User: Which surface does this binder cover? The target is S-adenosylmethionine decarboxylase proenzyme from Kyanoviridae, possibly just one domain.

Target: MGKHYLLDLYGCEFEVLDNLEFLLQLLVDSALLCGATILNKCYHKFEPQGVTIILLLAESHISIHTVPEKGEAYVDVYTCSIVDPEISCLKIIDEIKPSRHNLRLFDR

Starting binder: NEKEKYEKELEKLMKKYKDAKNILKRYLSSSDSRKKNEKIIKFLFYLLGILNKQIQKVFEILEKMSQ

Predicted starting complex, target first:
């Protein structure tokens, strides 16, 4: 009983997608919005550009992979919470400010 | 009974959450609306976070009662 959102972001600013500190805080805030308990954080800043972050949550995860040179980012938000994690996706969209996005929901 | 009281409270909280989220989605519907309403958008994200915590607390109480 979980909701798994796949969020694809397009037309994002390079500097936003290459900023590990900003993206890490954003994912933490987004996870806390849906009531998740964060157990661990794993991340990497790639050369010459790109960020990957995976947050381990008590019963779930949230992750982002960025491709700054294309203005693209790919987000997974999975929770087994009674509250739909769509709010986490909305927060990520609001803060990254893509020109367009695609949001798909899968019930598991 | 006590379980029914919490079940009704959960229903009420989930409706408030859904309604607040729908309002937030309207403010986020355009770049212009987002720029004009930054403060209320921040408040709505905060409010939804609080409602989510309340929903989870009530749900945990109901889970214990069902054992």
């Amino acid at each position: 009983m979980g909701k798994h959102y796949l969020l694809d972001l397009y037309g994002c600013e390079f500097e936003v997608l290459d900023n590990l500190e900003f993206l890490l805080q954003l994912l933490v805030d987004s996870a806390l919005l849906c009531g998740a308990t964060i157990l661990n954080k794993c991340y990497h800043k790639f050369e010459p550009q790109g960020v990957t972050i995976i947050l381990l949550l008590a019963e779930s995860h949230i992750s982002i992979h960025t491709v700054p040179e294309k203005g693209e980012a790919y987000v997974d938000v999975y929770t087994c919470s009674i509250v739909d994690p769509e709010i986490s996706c909305l927060k990520i969209i609001d803060e990254i400010k893509p020109s367009r996005h695609n949001l798909r929901l899968f019930d598991r | 009974n006590e379980k029914e009281k919490y079940e009704k409270e959960l229903e009420k909280l989930m409706k408030k959450y859904k309604d607040a989220k729908n309002i937030l989605k309207r403010y986020l519907s355009s770049s212009d609306s987002r720029k004009k309403n930054e403060k209320i958008i921040k408040f709505l994200f905060y409010l939804l976070g609080i409602l989510n915590k309340q929903i989870q607390k009530v749900f945990e109480i109901l889970e214990k009662m069902s054992q």

Expert: Its two helices cover the target's helix from E86 to D94, the preceding I82 and V83, and the neighboring L33, C34 and G35. All structures and binding changes here are computed, not measured.

User: Binder L28 rests against target L90 and D94. Is L28E harmful or helpful?

Expert: Very harmful, the prediction says. Both contacts go, and the glutamate sits near D94, where like charges probably repel.

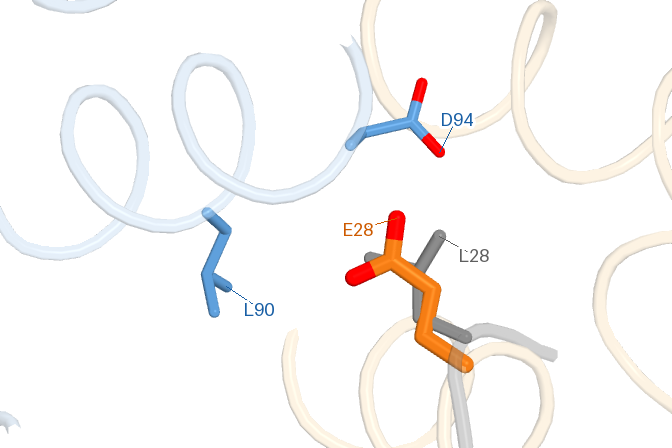
L28E beside target L90 and D94, with the old side chain gray, the new orange and target residues blue. In every panel, a dashed line is a polar contact in that particular model; the text goes by what most predictions agree on, which may be fewer bonds.

User: Binder M14 grazes target I82. Is M14R a stronger binder than the running best?

Expert: No, it is predicted to be equivalent. Arginine finds no steady partner, and the binder trades contacts with target V83 for others with D84 and L90. M14 stays.

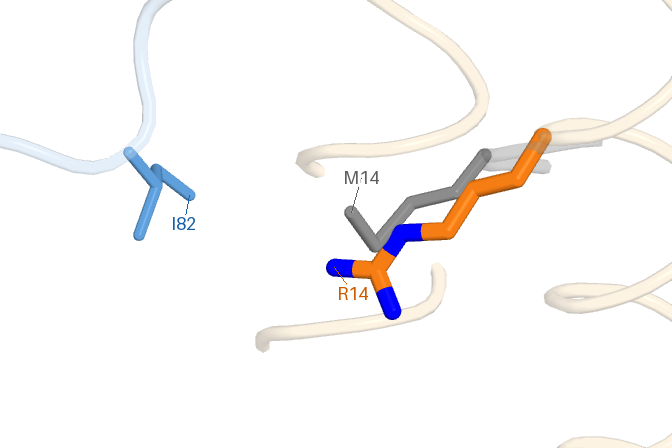
M14R near target I82.

User: I'm planning K21L/L28M/L48R. These positions meet target E86 through a salt bridge, L90 and D94, and I87, respectively. What happens?

Expert: Predicted binding drops sharply, with no reliable placement. Losing the bridge or putting charge against I87 could be responsible, but the mutations cannot be separated.

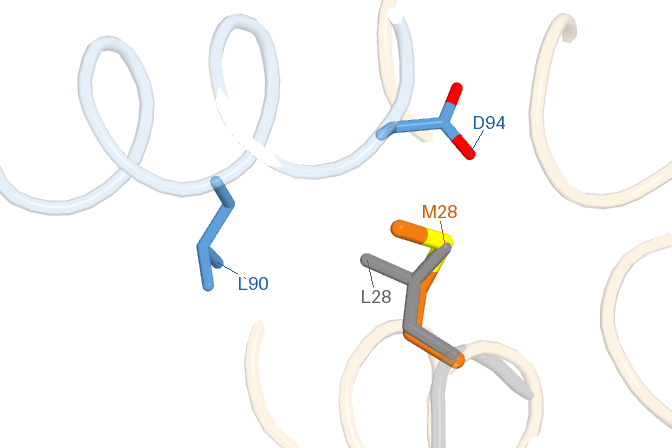
L28M overlaid on the earlier pose, with target L90 and D94.

User: Binder K25 bridges to target E86 and touches L90. Does K25D strengthen, weaken or preserve binding?

Expert: Weakens it greatly, by this estimate, and the docking becomes uncertain. Aspartate presumably turns attraction to E86 into repulsion.

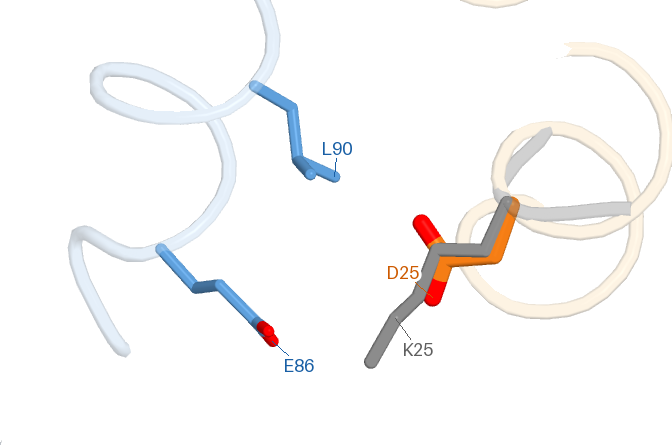
K25D overlaid on the earlier pose, with target E86 and L90.

User: Binder Y17 touches target V83, Q56 touches G35, and N52 touches C34 and V83 while hydrogen bonding to the L33 and C34 backbone. Is Y17F/N52T/Q56L bad news?

Expert: Yes, predicted binding suffers badly, and no trustworthy arrangement emerges. Branched threonine may disturb those backbone bonds, though no mutation is isolated.

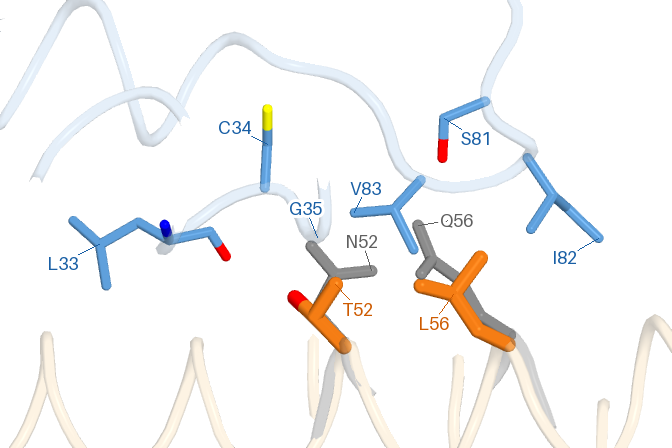
Q56L and N52T overlaid on the earlier pose, near target L33, C34, G35 and V83.

User: Does Y17W/K18E/N52S make the binder less effective? Y17 and N52 have those same contacts, and K18 has no steady partner.

Expert: Yes, far less effective in the prediction, with an uncertain pose. Tryptophan's bulk or the added negative charge might contribute, but the cause is unresolved.

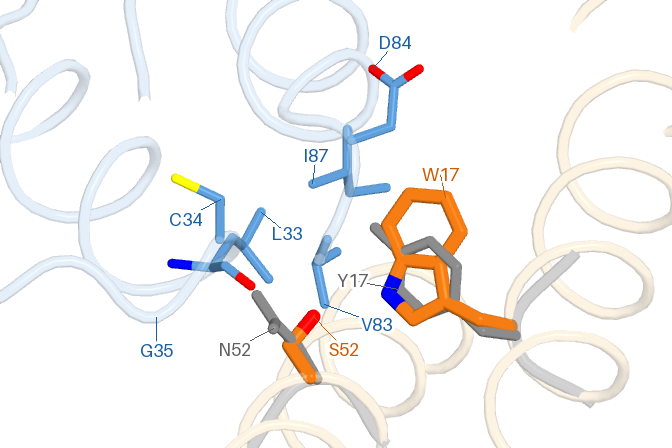
Y17W and N52S overlaid on the earlier pose, near target L33, C34, V83 and D84.

User: Binder L10 brushes target I82, K25 pairs with E86, and F45 nestles among L33, I87, L90, K91 and D94. Is L10E/K25E/F45Y harmful or helpful?

Expert: Very harmful, as modelled, leaving no dependable pose. K25E echoes the charge reversal of K25D, though the other mutations may also hurt.

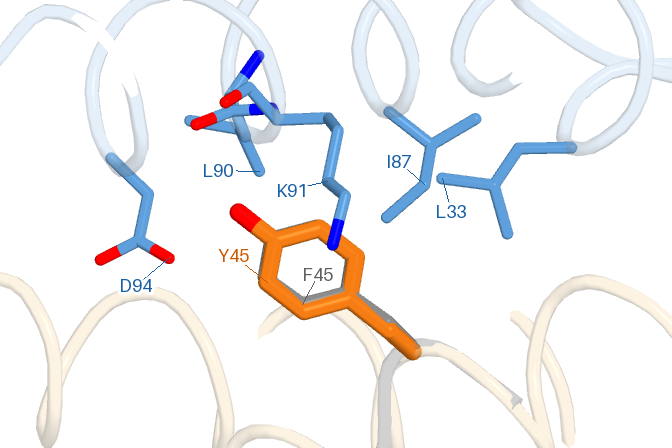
F45Y overlaid on the earlier pose, with target L33, I87, L90, K91 and D94.

User: Would L28Y, replacing the leucine against target L90 and D94, beat the running best?

Expert: No, it is predicted to be much weaker. Tyrosine reaches target I93 and hydrogen bonds to D94, but both it and binder K25 lose L90. Covering that hydrophobic residue seems to matter more than the new bond.

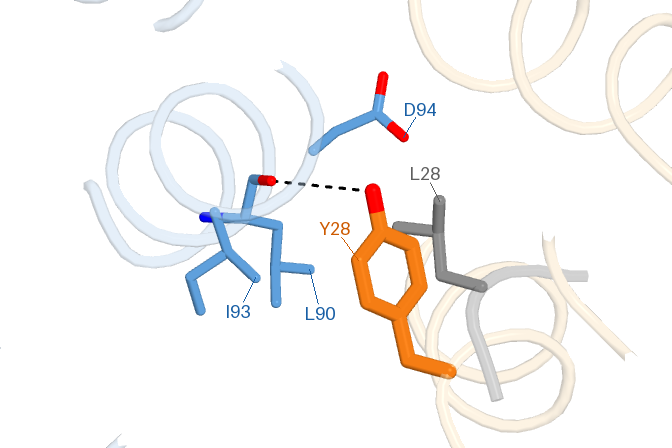
L28Y with target L90, I93 and D94.

User: Binder S31 has no steady target contact. What happens if I introduce S31P?

Expert: Predicted binding increases, making this the running best. Proline meets target S99, and binder R34 reaches K97 and the P98 backbone, although binder I55 loses V83. Proline may steady the start of the second helix, extending the interface.

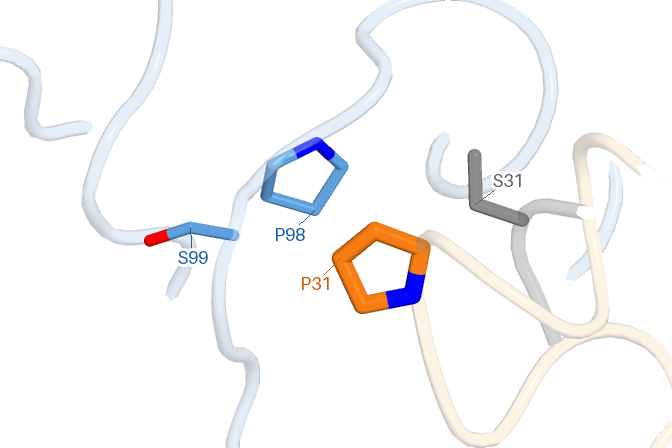
S31P beside target P98 and S99.

User: What is your estimate for F45K, replacing the ring among target L33, I87, L90, K91 and D94?

Expert: It weakens binding severely, by this estimate, with no credible docking. A charged, flexible chain probably suits this largely hydrophobic hollow poorly.

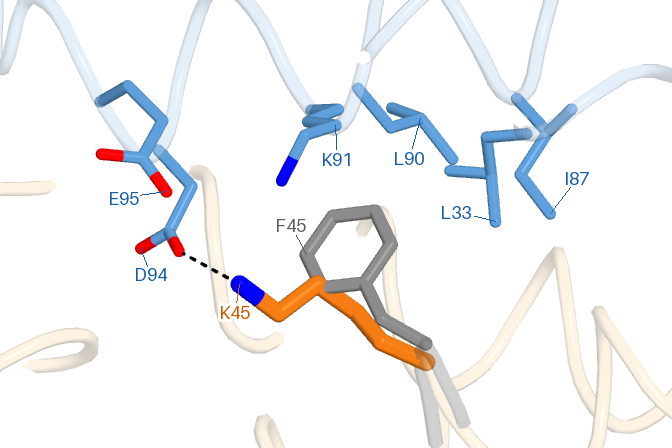
F45K with target L33, I87, L90, K91 and D94.

User: Binder L24 leans on target L90. Is L24V bad news?

Expert: No, the prediction is neutral. Valine still reaches L90, and binder L28 picks up I93, so a smaller hydrophobic residue seems sufficient. The running best keeps L24.

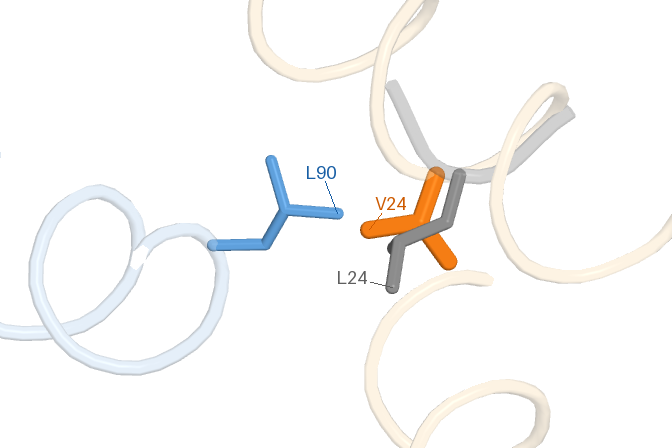
L24V against target L90.

User: Binder K21 now bridges to target D84 and E86, while L24 and L28 cover L90. Does K21L/L24R/L28V reduce effectiveness?

Expert: Yes, predicted binding falls steeply and the placement is unreliable. Removing the bridges while disturbing the cover over L90 could explain it, without singling out a mutation.

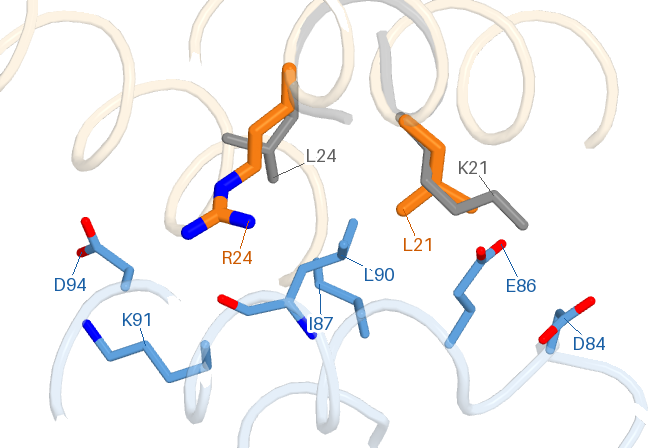
K21L and L24R overlaid on the earlier pose, near target D84, E86 and L90.

User: Binder Q56 only skims target C34, G35 and V83. Is Q56M harmful or helpful?

Expert: Neither, according to the prediction. Methionine settles against V83, but this peripheral contact seems to add little. Q56 stays.

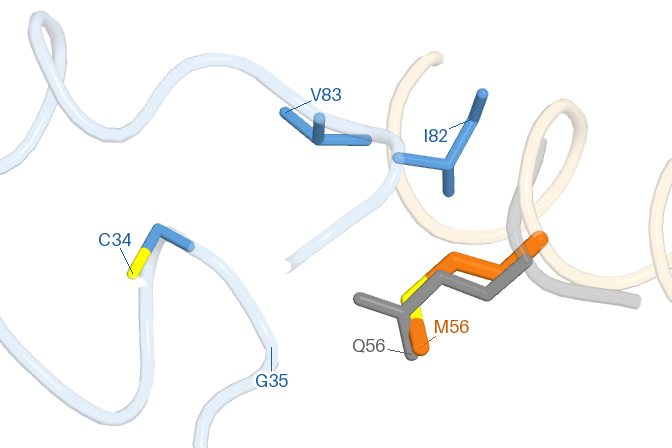
Q56M near target C34, G35, I82 and V83.

User: Binder M14 now lacks a steady partner, P31 touches target S99, and F45 fills its hollow. Is M14L/P31L/F45V stronger than the running best?

Expert: No, weaker in the prediction. L14 finds no steady partner and L31 keeps S99, but V45 retains only target L33 and K91, and binder R34 loses K97. An underfilled hollow is plausible, though losing proline may contribute.

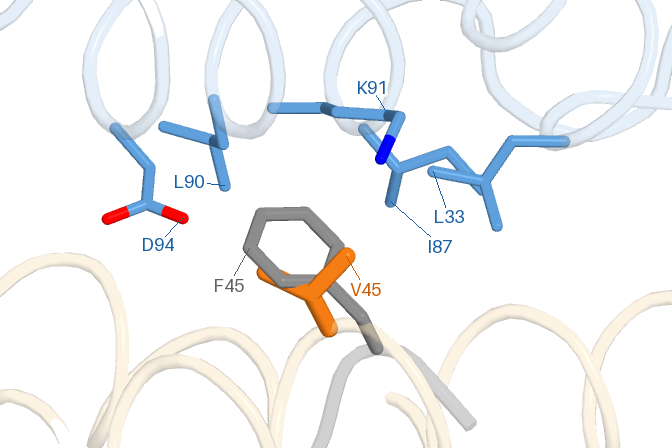
F45V with target L33, I87, L90, K91 and D94.

User: I'm planning K25R, where lysine bridges to target E86 and touches L90. What happens?

Expert: Binding is predicted to increase, and this candidate becomes the running best. Arginine keeps both partners, while binder I55 regains V83 and R34 loses its bond to P98. Its broader charged group may suit E86, but the contacts do not clearly explain the gain.

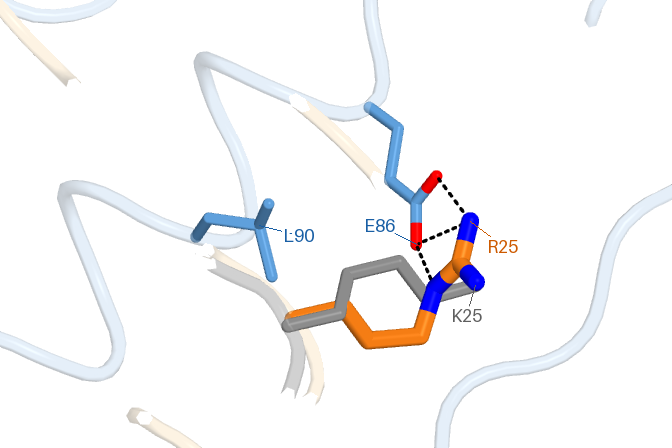
K25R with target E86 and L90.

User: Binder Y17 touches target V83 and bonds to the D84 backbone, N52 bonds to the L33 and C34 backbone, and F59 touches I82. What is your estimate for Y17F/N52S/F59A?

Expert: Strengthens binding, by this estimate, so all are kept. F17 touches target V83 and I87, S52 keeps the L33 bond, and A59 still meets I82. Binder K21 gains I87 as F45 loses it. Smaller side chains may let the helices settle better, but no mutation earns individual credit. Y17F and N52S each appeared in much weaker candidates, so context seems to matter.

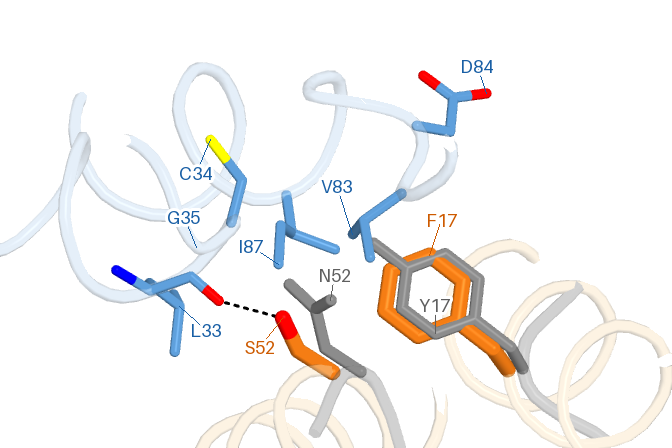
N52S and Y17F near target L33, C34, V83, D84 and I87.

User: Which design comes out best overall?

Expert: The one carrying Y17F/K25R/S31P/N52S/F59A, predicted to bind far better than the start, with a confidently modelled interface.

Final binder: NEKEKYEKELEKLMKKFKDAKNILRRYLSSPDSRKKNEKIIKFLFYLLGILSKQIQKVAEILEKMSQ

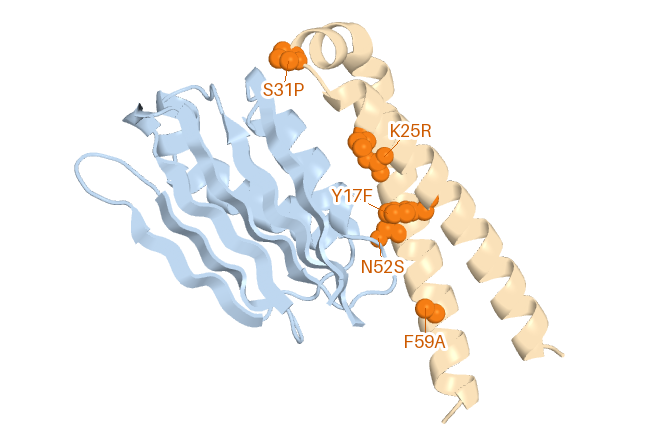
The final complex, target pale blue and binder pale orange, with changed side chains as orange spheres.

User: What does this target want from a binder?

Expert: The predictions favor a hydrophobic center: phenylalanine at binder position 45, leucine at 28 and leucine or valine at 24 around target L90, with F17, L48 and I55 covering V83 and I87. They favor positive charge facing target D84 and E86, particularly arginine at 25 and probably lysine at 21. Proline suits 31, and S52 and A59 work in combination with F17, while 14 and 56 tolerate the single changes tried.

They disfavor acidic residues at binder positions 25 and 28, tyrosine at 28, and lysine or probably a small side chain at 45.